# A nanobody against an alphaproteobacterial acetyltransferase

Target, an acetyltransferase from Alphaproteobacteria: MNADDAPIFGLRHRLTRMAWGITWMLLASWTQPFHGWRRFLLRVFGAKVGRGVYVAPSARIWYPGTLTLKDFCAIADHADIYSMGEIVIGRHAVISKRAHICTGTHDINDTRFQLTTAPIHIGDYAWIAADAFVGPGVTVGEGAVLGTHAVTVKDLAPWTVYIGNPCREIKKRKSFERHDEPVRGWRESRRPAGG

Starting nanobody (VHH): QVQLQESGGGLVQAGGSLRLSCAASGRSFSIFMVGWYRQAPGKERELVATIFDDGDTYYADSVRGRFTIARDNAKNTVYLQMNSLNPEDTAVYYCNAMVEDPPIGLKDDYWGQGTQVTVSS

The predicted pose of the binder on its target:
Amino acid sequence: MNADDAPIFGLRHRLTRMAWGITWMLLASWTQPFHGWRRFLLRVFGAKVGRGVYVAPSARIWYPGTLTLKDFCAIADHADIYSMGEIVIGRHAVISKRAHICTGTHDINDTRFQLTTAPIHIGDYAWIAADAFVGPGVTVGEGAVLGTHAVTVKDLAPWTVYIGNPCREIKKRKSFERHDEPVRGWRESRRPAGG
Amino acid sequence: QVQLQESGGGLVQAGGSLRLSCAASGRSFSIFMVGWYRQAPGKERELVATIFDDGDTYYADSVRGRFTIARDNAKNTVYLQMNSLNPEDTAVYYCNAMVEDPPIGLKDDYWGQGTQVTVSS
Repeated sequence: MNADDAPIFGLRHRLTRMAWGITWMLLASWTQPFHGWRRFLLRVFGAKVGRGVYVAPSARIWYPGTLTLKDFCAIADHADIYSMGEIVIGRHAVISKRAHICTGTHDINDTRFQLTTAPIHIGDYAWIAADAFVGPGVTVGEGAVLGTHAVTVKDLAPWTVYIGNPCREIKKRKSFERHDEPVRGWRESRRPAGG
Repeated sequence: QVQLQESGGGLVQAGGSLRLSCAASGRSFSIFMVGWYRQAPGKERELVATIFDDGDTYYADSVRGRFTIARDNAKNTVYLQMNSLNPEDTAVYYCNAMVEDPPIGLKDDYWGQGTQVTVSS
């Protein structure tokens, strides 16, 4: 088959992704207090979702079928999870507001400008801060911190803090003992909006 | 929750100084780091300086030696002292706080509304 004419994603995938988008819009995006319901919808659409996982109603998940969310991780408001390729988010990892986890790019040396993907692995206890960007094929080490507005297209070492665009290592982070307590979804769901 | 308010911006002549403040109000969490960012018209927002909970600091190359970041925990305020200002420092300056509650693992980020700094030649 000529690669110039082949869609990168088959019809079943496109139909599933469309159904997912409609389902999330209608049944999940307004469901602030119903954490278990959002986890259930993700699982029905093929995501591997551990216990105690928080996914904000406003989070954007491109395709659940290639997404793994390990126990107690959190995806905050308006985070964009571009799971065109596989994404694994480790235990207790936090993907902060408006962060971008992007497995796709285009080959600038290809006249068709073809989409390519590479998997992303976010290690246990990693912290991807607000507005940060993680590019295709990156492994974020256990306990690593990618600071606010920072950009990485390269692997990050464990228990290490990176800031800036392009990001730089600036210090080590103290490692800590693993624990089973859930990451609570930013307690805005603990009280009705009042402020 | 936490609100951040920047202040201290304004108009200053080249070579002058300004001191920006970022005051946190509301319920406080453990603050992991506070960063100052700036955005000039038509340009991307960029990191200027950072101060961590243990006092370590970081400065972008463009401001190293001219800017100093400091924290007053008693006032829950972070300062950016800007010396030897030049017109290229003209931008809206924002503070950002990365906050953490280690016992339950809650992590969040807060931005201020920004304060304008204008350096005339």

The site included a hydrophobic stretch of target strands (Trp127, Val161, Ile163, Ile170), loops around Ala130 and Thr148, and basic residues such as Lys97, Lys171 and Arg173. Numbering is sequential along each chain and follows no antibody scheme.

All structures and binding effects were computed, and none was tested experimentally. Each round mutated the incumbent, the best nanobody so far, which stayed in place unless the variant beat it.

## CDR3 and its neighbors around target Trp127 and Thr148

Round 1 put tryptophan in place of Ile104 and isoleucine in place of Asp109, both in CDR3. Ile104 had rested on target Arg184, while Asp109 had lain against target Ala129 and Ala130, hydrogen bonding to the Ala130 backbone and to Thr148. Of the two designs, the incumbent was by far the better predicted binder. The variant had no reliable pose, and neither mutation could be blamed alone.

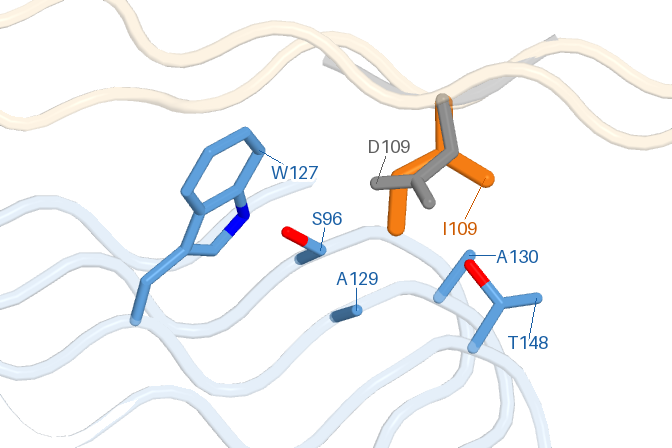
Isoleucine (orange) in place of Asp109 (gray), overlaid on the earlier pose, with target Ala129, Ala130 and Thr148 (blue). Each close-up shows one of several predicted models, with close polar atoms joined by dashes; the text counts only contacts that most of the models share.

Round 2 put arginine in place of Thr50, a CDR2 residue that had only grazed target Ile163. The variant's affinity was estimated to be far lower than the incumbent's. It could not be placed with confidence; a long, charged side chain may have fitted poorly beside that hydrophobic residue.

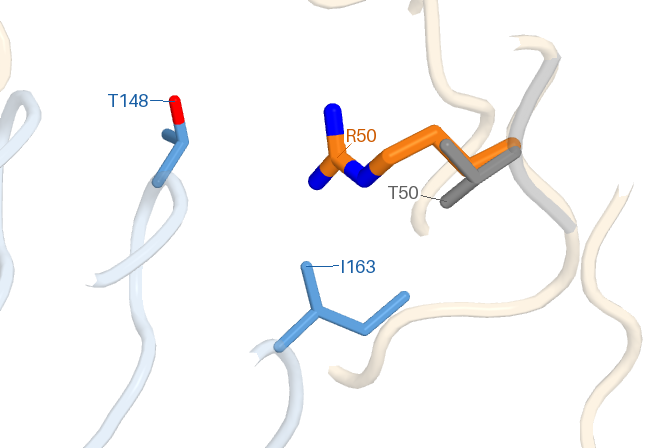
Arginine in place of Thr50, overlaid on the earlier pose, with target Thr148 and Ile163.

Round 3 put isoleucine in place of Phe32 in CDR1 and phenylalanine in place of Lys107 in CDR3. Both old residues had touched target Trp127, and the lysine had also met target Val94, near the like charge of Arg173. With these mutations, the nanobody was expected to grip more loosely than the incumbent. No dependable pose emerged to explain the loss, although both changes involved partners of the same target tryptophan.

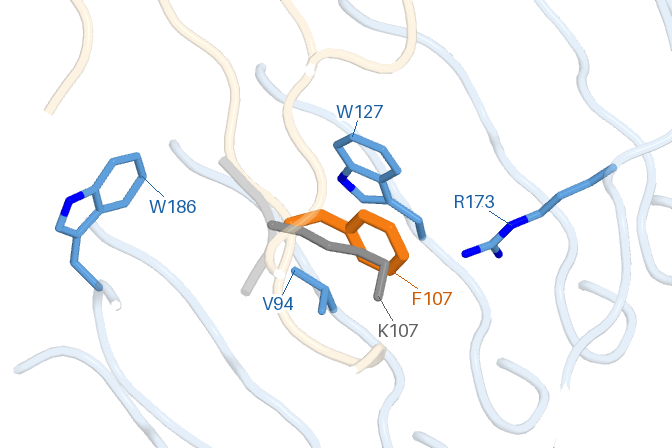
Phenylalanine in place of Lys107, with target Val94, Trp127 and Arg173.

Round 4 tried only tyrosine in place of Asp109, the hydrogen-bonding partner of target Ala130 and Thr148. Between variant and incumbent, the prediction favored the incumbent. The new pose was uncertain. Together with round 1, this suggested that the target loop suited a small polar side chain better than a bulky or hydrophobic one.

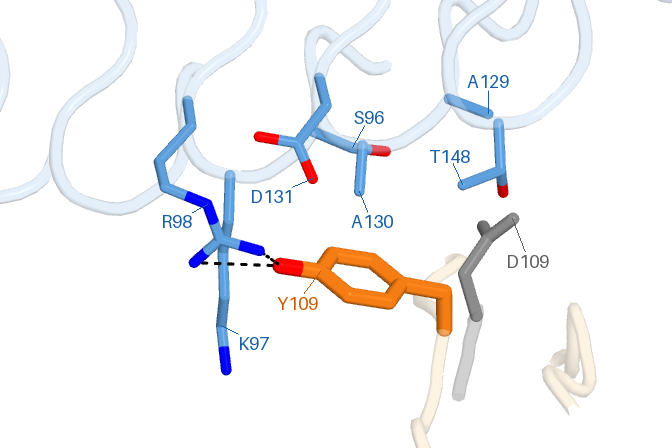
Tyrosine in place of Asp109, with target Ala129, Ala130 and Thr148.

## CDR2 at target Lys171 and CDR3 at target Trp127

Round 5 put serine in place of Asp54, which had formed a salt bridge from CDR2 to target Lys171. Estimated affinity rose above the incumbent's, and the mutation was kept. Ser54 hydrogen bonded to the same lysine, and binder Phe32 gained contact with target Val145. With other CDR2 aspartates nearby, a neutral partner may have sufficed while costing less to strip of water.

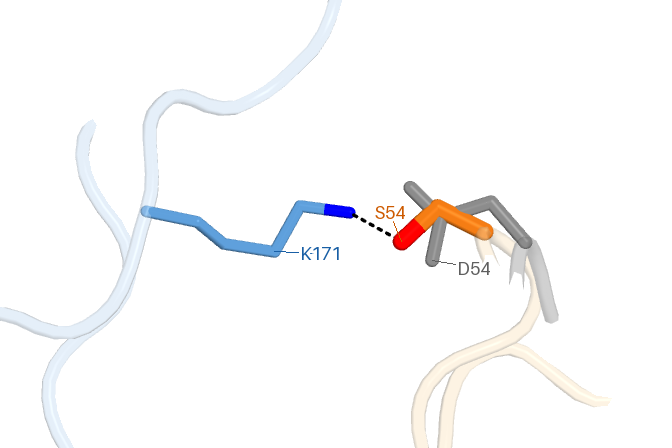
Serine in place of Asp54, with target Lys171.

Round 6 put arginine in place of Pro103 and threonine in place of Lys107. The CDR3 proline had made no lasting contact; the lysine had lain on target Val94 and Trp127, near Arg173. Once mutated, the nanobody was predicted to hold more tightly, and it became the incumbent. Arg103 found no steady partner, Thr107 still touched target Trp127, and binder Leu106 reached target Arg190. Binder Asp56 lost its salt bridge to target Lys171, and binder Asp109 its hydrogen bond to target Thr148. Less repulsion immediately beside target Arg173 may have helped, but neither mutation was tested alone.

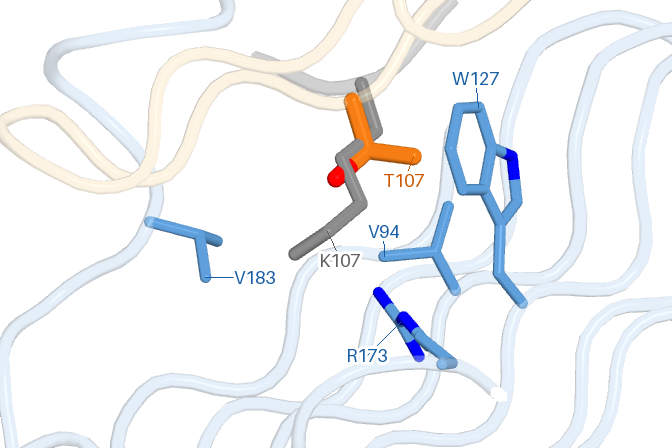
Threonine in place of Lys107, with target Val94, Trp127 and Arg173.

## Target Thr148 and the stretch from Ile163 to Arg178

Round 7 put tryptophan in place of Asn96, which had sat at the base of CDR3, touching and hydrogen bonding to target Thr148. The better modeled binder of the pair was the incumbent, by a wide margin. No trustworthy pose was found. The indole was probably too large to reproduce the amide's close polar contact.

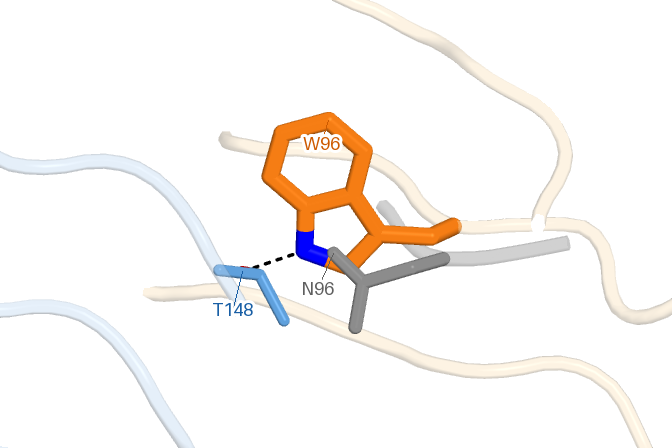
Tryptophan in place of Asn96, with target Thr148.

Round 8 put glutamine in place of Arg27 in CDR1 and serine in place of Tyr58 in CDR2. Arg27 had lacked a steady contact, whereas Tyr58 had covered target Ile163, Arg168 and Ile170. The variant's computed affinity fell below the incumbent's. Gln27 was also unengaged, and Ser58 hydrogen bonded to target Arg168 and touched Ile170 but no longer Ile163. Binder Asp61 lost a salt bridge to target Arg168, and packing on target Val145 and Arg190 disappeared. Removal of the aromatic ring was the likelier cause, though it was not isolated.

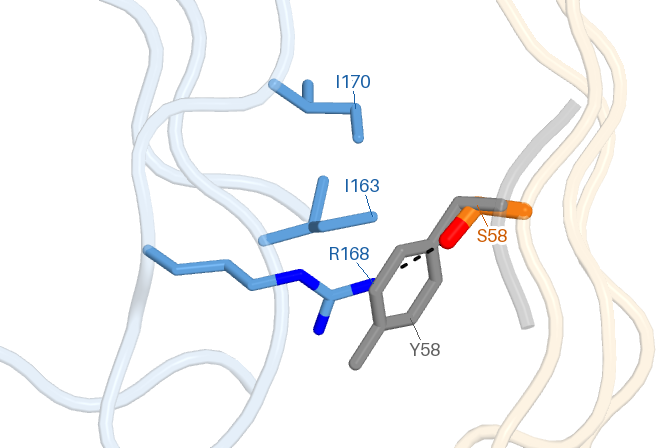
Serine in place of Tyr58, with target Ile163, Arg168 and Ile170.

Round 9 put arginine in place of Pro102, a CDR3 residue that had just brushed target Arg178. With this mutation, the predicted grip was tighter than the incumbent's, and the variant took over. Arg102 hydrogen bonded to the backbone of target Lys174 and lay against Phe176, apparently outweighing the like charge of nearby Arg173. Binder Asp56 replaced Asp53 as the salt-bridge partner of target Lys171, while packing on target Val145 and Arg190 was lost.

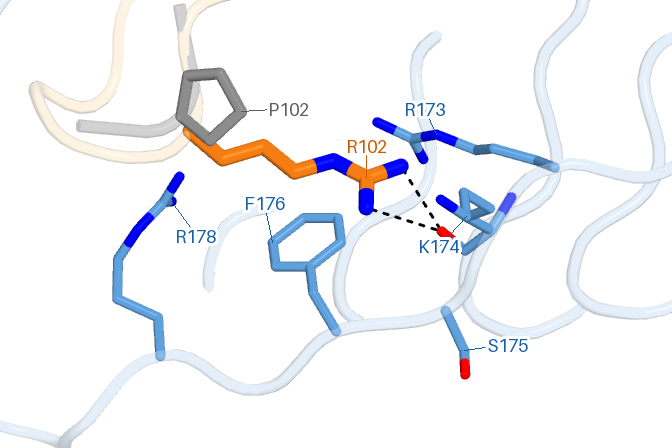
Arginine in place of Pro102, with target Arg173, Lys174, Phe176 and Arg178.

Round 10 put aspartate in place of Tyr58 and isoleucine in place of Val99. The tyrosine had spanned target Ile163, Arg168 and Ile170, hydrogen bonding to the arginine; the CDR3 valine had skimmed target Trp127. Of the two designs, the incumbent was predicted to bind far better. The variant's pose was unresolved. A charge facing two isoleucines was plausibly costly, but Ile99 could also have contributed.

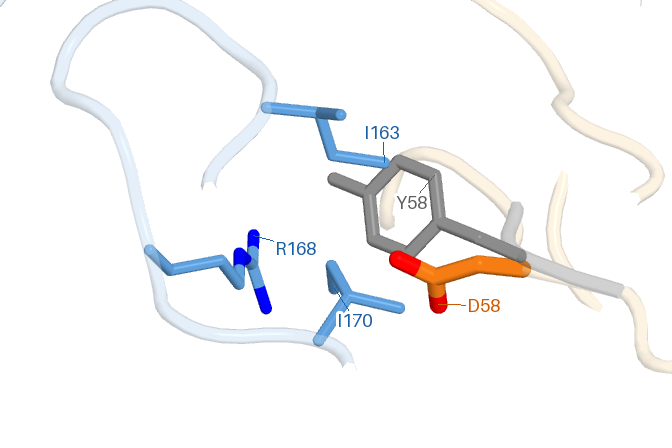
Aspartate in place of Tyr58, overlaid on the earlier pose, with target Ile163, Arg168 and Ile170.

Round 11 put leucine in place of Asn96, whose amide had hydrogen bonded to target Thr148. Affinity was estimated to be lower than the incumbent's. Leu96 still touched the threonine but made no hydrogen bond, and the pose shifted. Binder Met33, Asp56 and Trp111 lost their respective interactions with target Ile163, Lys171 and Asp131. Since leucine is near asparagine in size, polarity seemed to matter here as well as bulk.

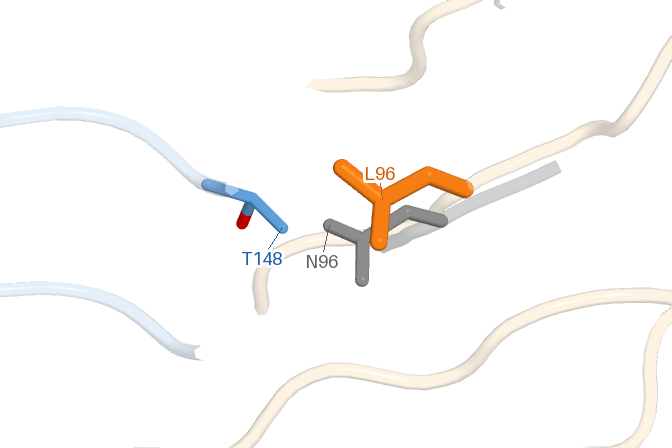
Leucine in place of Asn96, with target Thr148.

Round 12 put glycine in place of Asp53 and tryptophan in place of Asp56, both in CDR2. The first had only fringed target Lys171, and the second had formed a salt bridge with it. So changed, the nanobody was expected to hold far more loosely than the incumbent. No pose was convincing. Lost charge pairing, a floppier loop and added bulk were all possible causes.

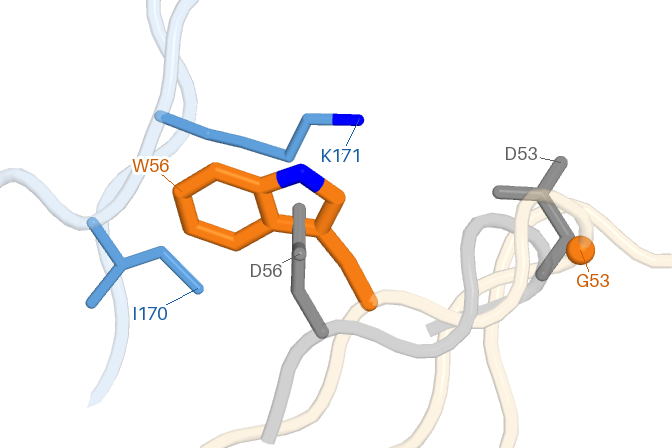
Tryptophan in place of Asp56 and glycine in place of Asp53, with target Ile170 and Lys171.

## CDR1 and CDR3 around target Trp127, Lys97 and His92

Round 13 put leucine in place of Phe32 and proline in place of Arg103. Phe32 had leaned on target Trp127 and Val161, while Arg103 had no regular partner. The incumbent was much the better of the two in the prediction. The variant could not be positioned reliably, so the cost of losing aromatic packing could not be separated from that of stiffening CDR3.

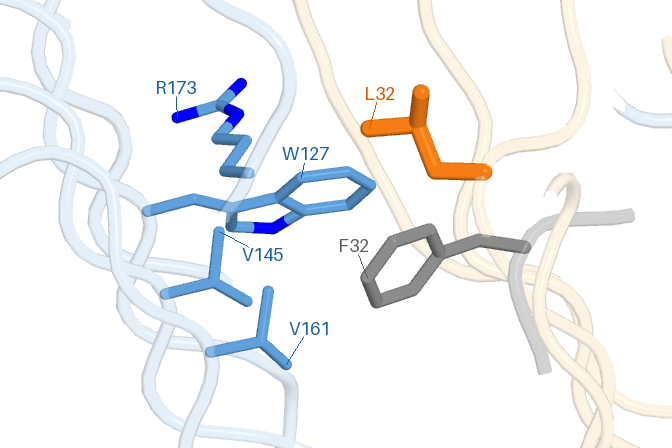
Leucine in place of Phe32, with target Trp127, Val145 and Val161.

Round 14 put tryptophan in place of Asp108, a CDR3 residue salt-bridged to target Lys97 and Arg190. The variant's estimated affinity was below the incumbent's. Trp108 made only glancing contact with target Trp127 and Arg191. The backbone of binder Asp109 lost its hydrogen bond to target Lys97, although binder Arg64 no longer sat near the like charge of target Arg168. The ring apparently offered little in exchange for the salt bridges.

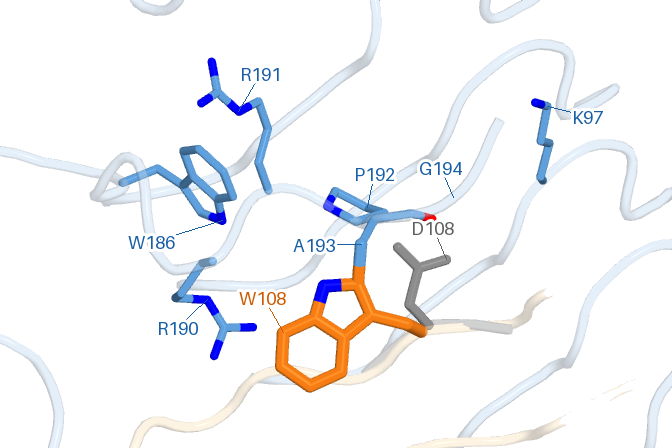
Tryptophan in place of Asp108, with target Lys97, Arg190 and Arg191.

Round 15 put aspartate in place of Gly105 and arginine in place of Thr107, both in CDR3. The glycine had lightly touched target Arg178, Val183, Arg184 and Trp186; the threonine had rested on target Val94 and Trp127. With both mutations, the modeled grip was tighter than the incumbent's, and both were carried forward. Asp105 hydrogen bonded to target His92 and lay against it and Arg178. Arg107 kept the threonine's packing and hydrogen bonded to the target backbone at His92, Tyr125 and Ala126. The backbone of binder Arg103 also bonded to target Arg178. Unlike the original lysine, Arg107 seemed to direct its charge away from target Arg173, but the gain could be assigned only to the pair.

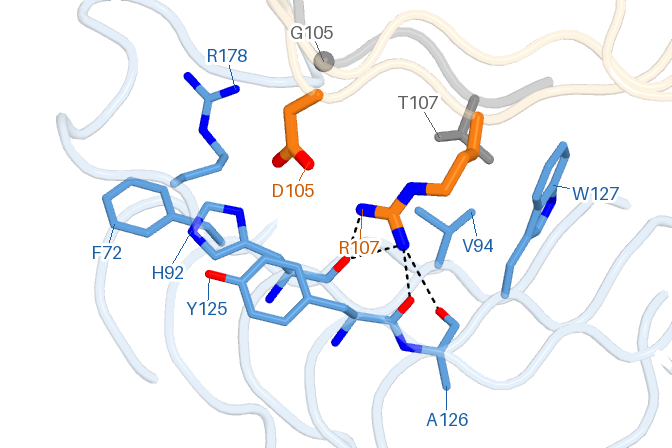
Arginine in place of Thr107 and aspartate in place of Gly105, with target His92, Val94, Tyr125, Ala126, Trp127 and Arg178.

## CDR3 along target Arg173 to Arg178

Round 16 put tyrosine in place of Glu100, which had touched target Trp127 and formed a salt bridge with Arg173. Of the two, the incumbent was the better predicted binder. Tyr100 scarcely reached target Glu177, and binder Arg102 lost its hydrogen bonds to target Lys174 and Arg178, along with its closeness to Arg173. The glutamate had probably anchored the loop and offset the neighboring positive charges.

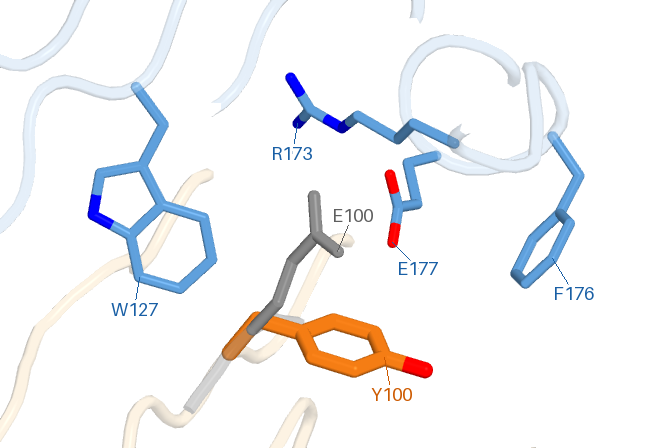
Tyrosine in place of Glu100, with target Trp127, Arg173 and Glu177.

Round 17 put proline in place of Asp105, the partner of target His92 and Arg178. Affinity was estimated to be far below the incumbent's. Pro105 lay against target Val183 instead, and binder Arg107, rather than Arg102, now sat near target Arg173. Proline removed a hydrogen bond and may have bent the loop unfavorably.

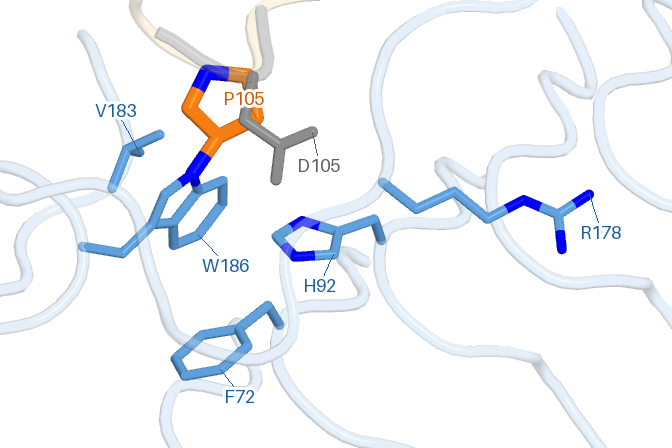
Proline in place of Asp105, with target His92, Arg178 and Val183.

Round 18 put proline in place of Arg102, which had rested on target Phe176 and hydrogen bonded to Lys174 and Arg178. With this reversal, the nanobody was predicted to grip far more loosely than the incumbent. Pro102 held no steady contact, and the pose moved. Binder Ser54 lost its bond to target Lys171, and binder Arg103 and Asp105 their hold on target Arg178. As round 9 had suggested, Arg102 probably helped to fasten CDR3.

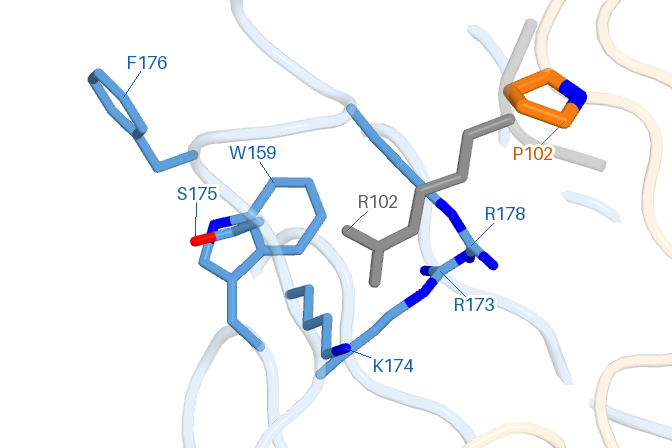
Proline in place of Arg102, with target Lys174, Phe176 and Arg178.

## The whole interface

The best design came from round 15: QVQLQESGGGLVQAGGSLRLSCAASGRSFSIFMVGWYRQAPGKERELVATIFDSGDTYYADSVRGRFTIARDNAKNTVYLQMNSLNPEDTAVYYCNAMVEDRRIDLRDDYWGQGTQVTVSS

It carried Ser54, Arg102, Arg103, Asp105 and Arg107, had a confidently modeled interface, and was predicted to bind far better than the starting nanobody.

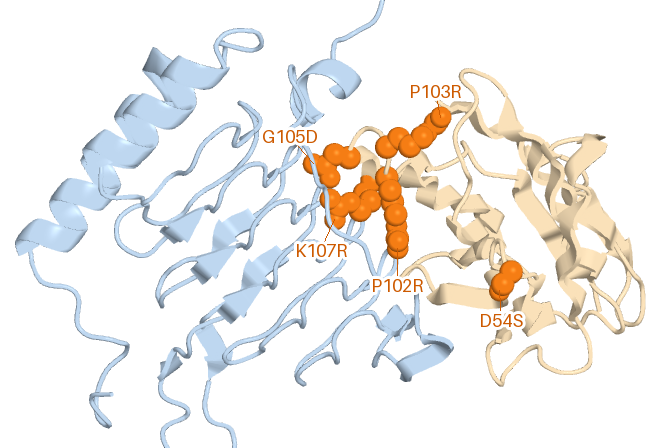
The final complex, with the target pale blue, the nanobody pale orange and side chains differing from the start as orange spheres.

The predictions favored a polar CDR3 that engaged both the target's backbone and its basic side chains. On the binder, that meant a small amide at 96 for target Thr148, acids at 100 and 108 for target Arg173, Lys97 and Arg190, and aspartate at 109 beside target Ala130. Arginine at binder position 102 was favored on its own, and Asp105 with Arg107 as a pair.

They also favored binder Ser54 at target Lys171. Paired mutations gave less direct support for keeping binder Asp56 there, and for keeping the aromatic Phe32 and Tyr58 over the target's hydrophobic strands. Framework contacts from Tyr37, Arg45, Leu47 and Trp111 were never tested by mutation. The binder changes to avoid, by these predictions, were hydrophobic or aromatic replacements at 96, 100, 108 and 109, arginine at 50, and proline at 102 or 105.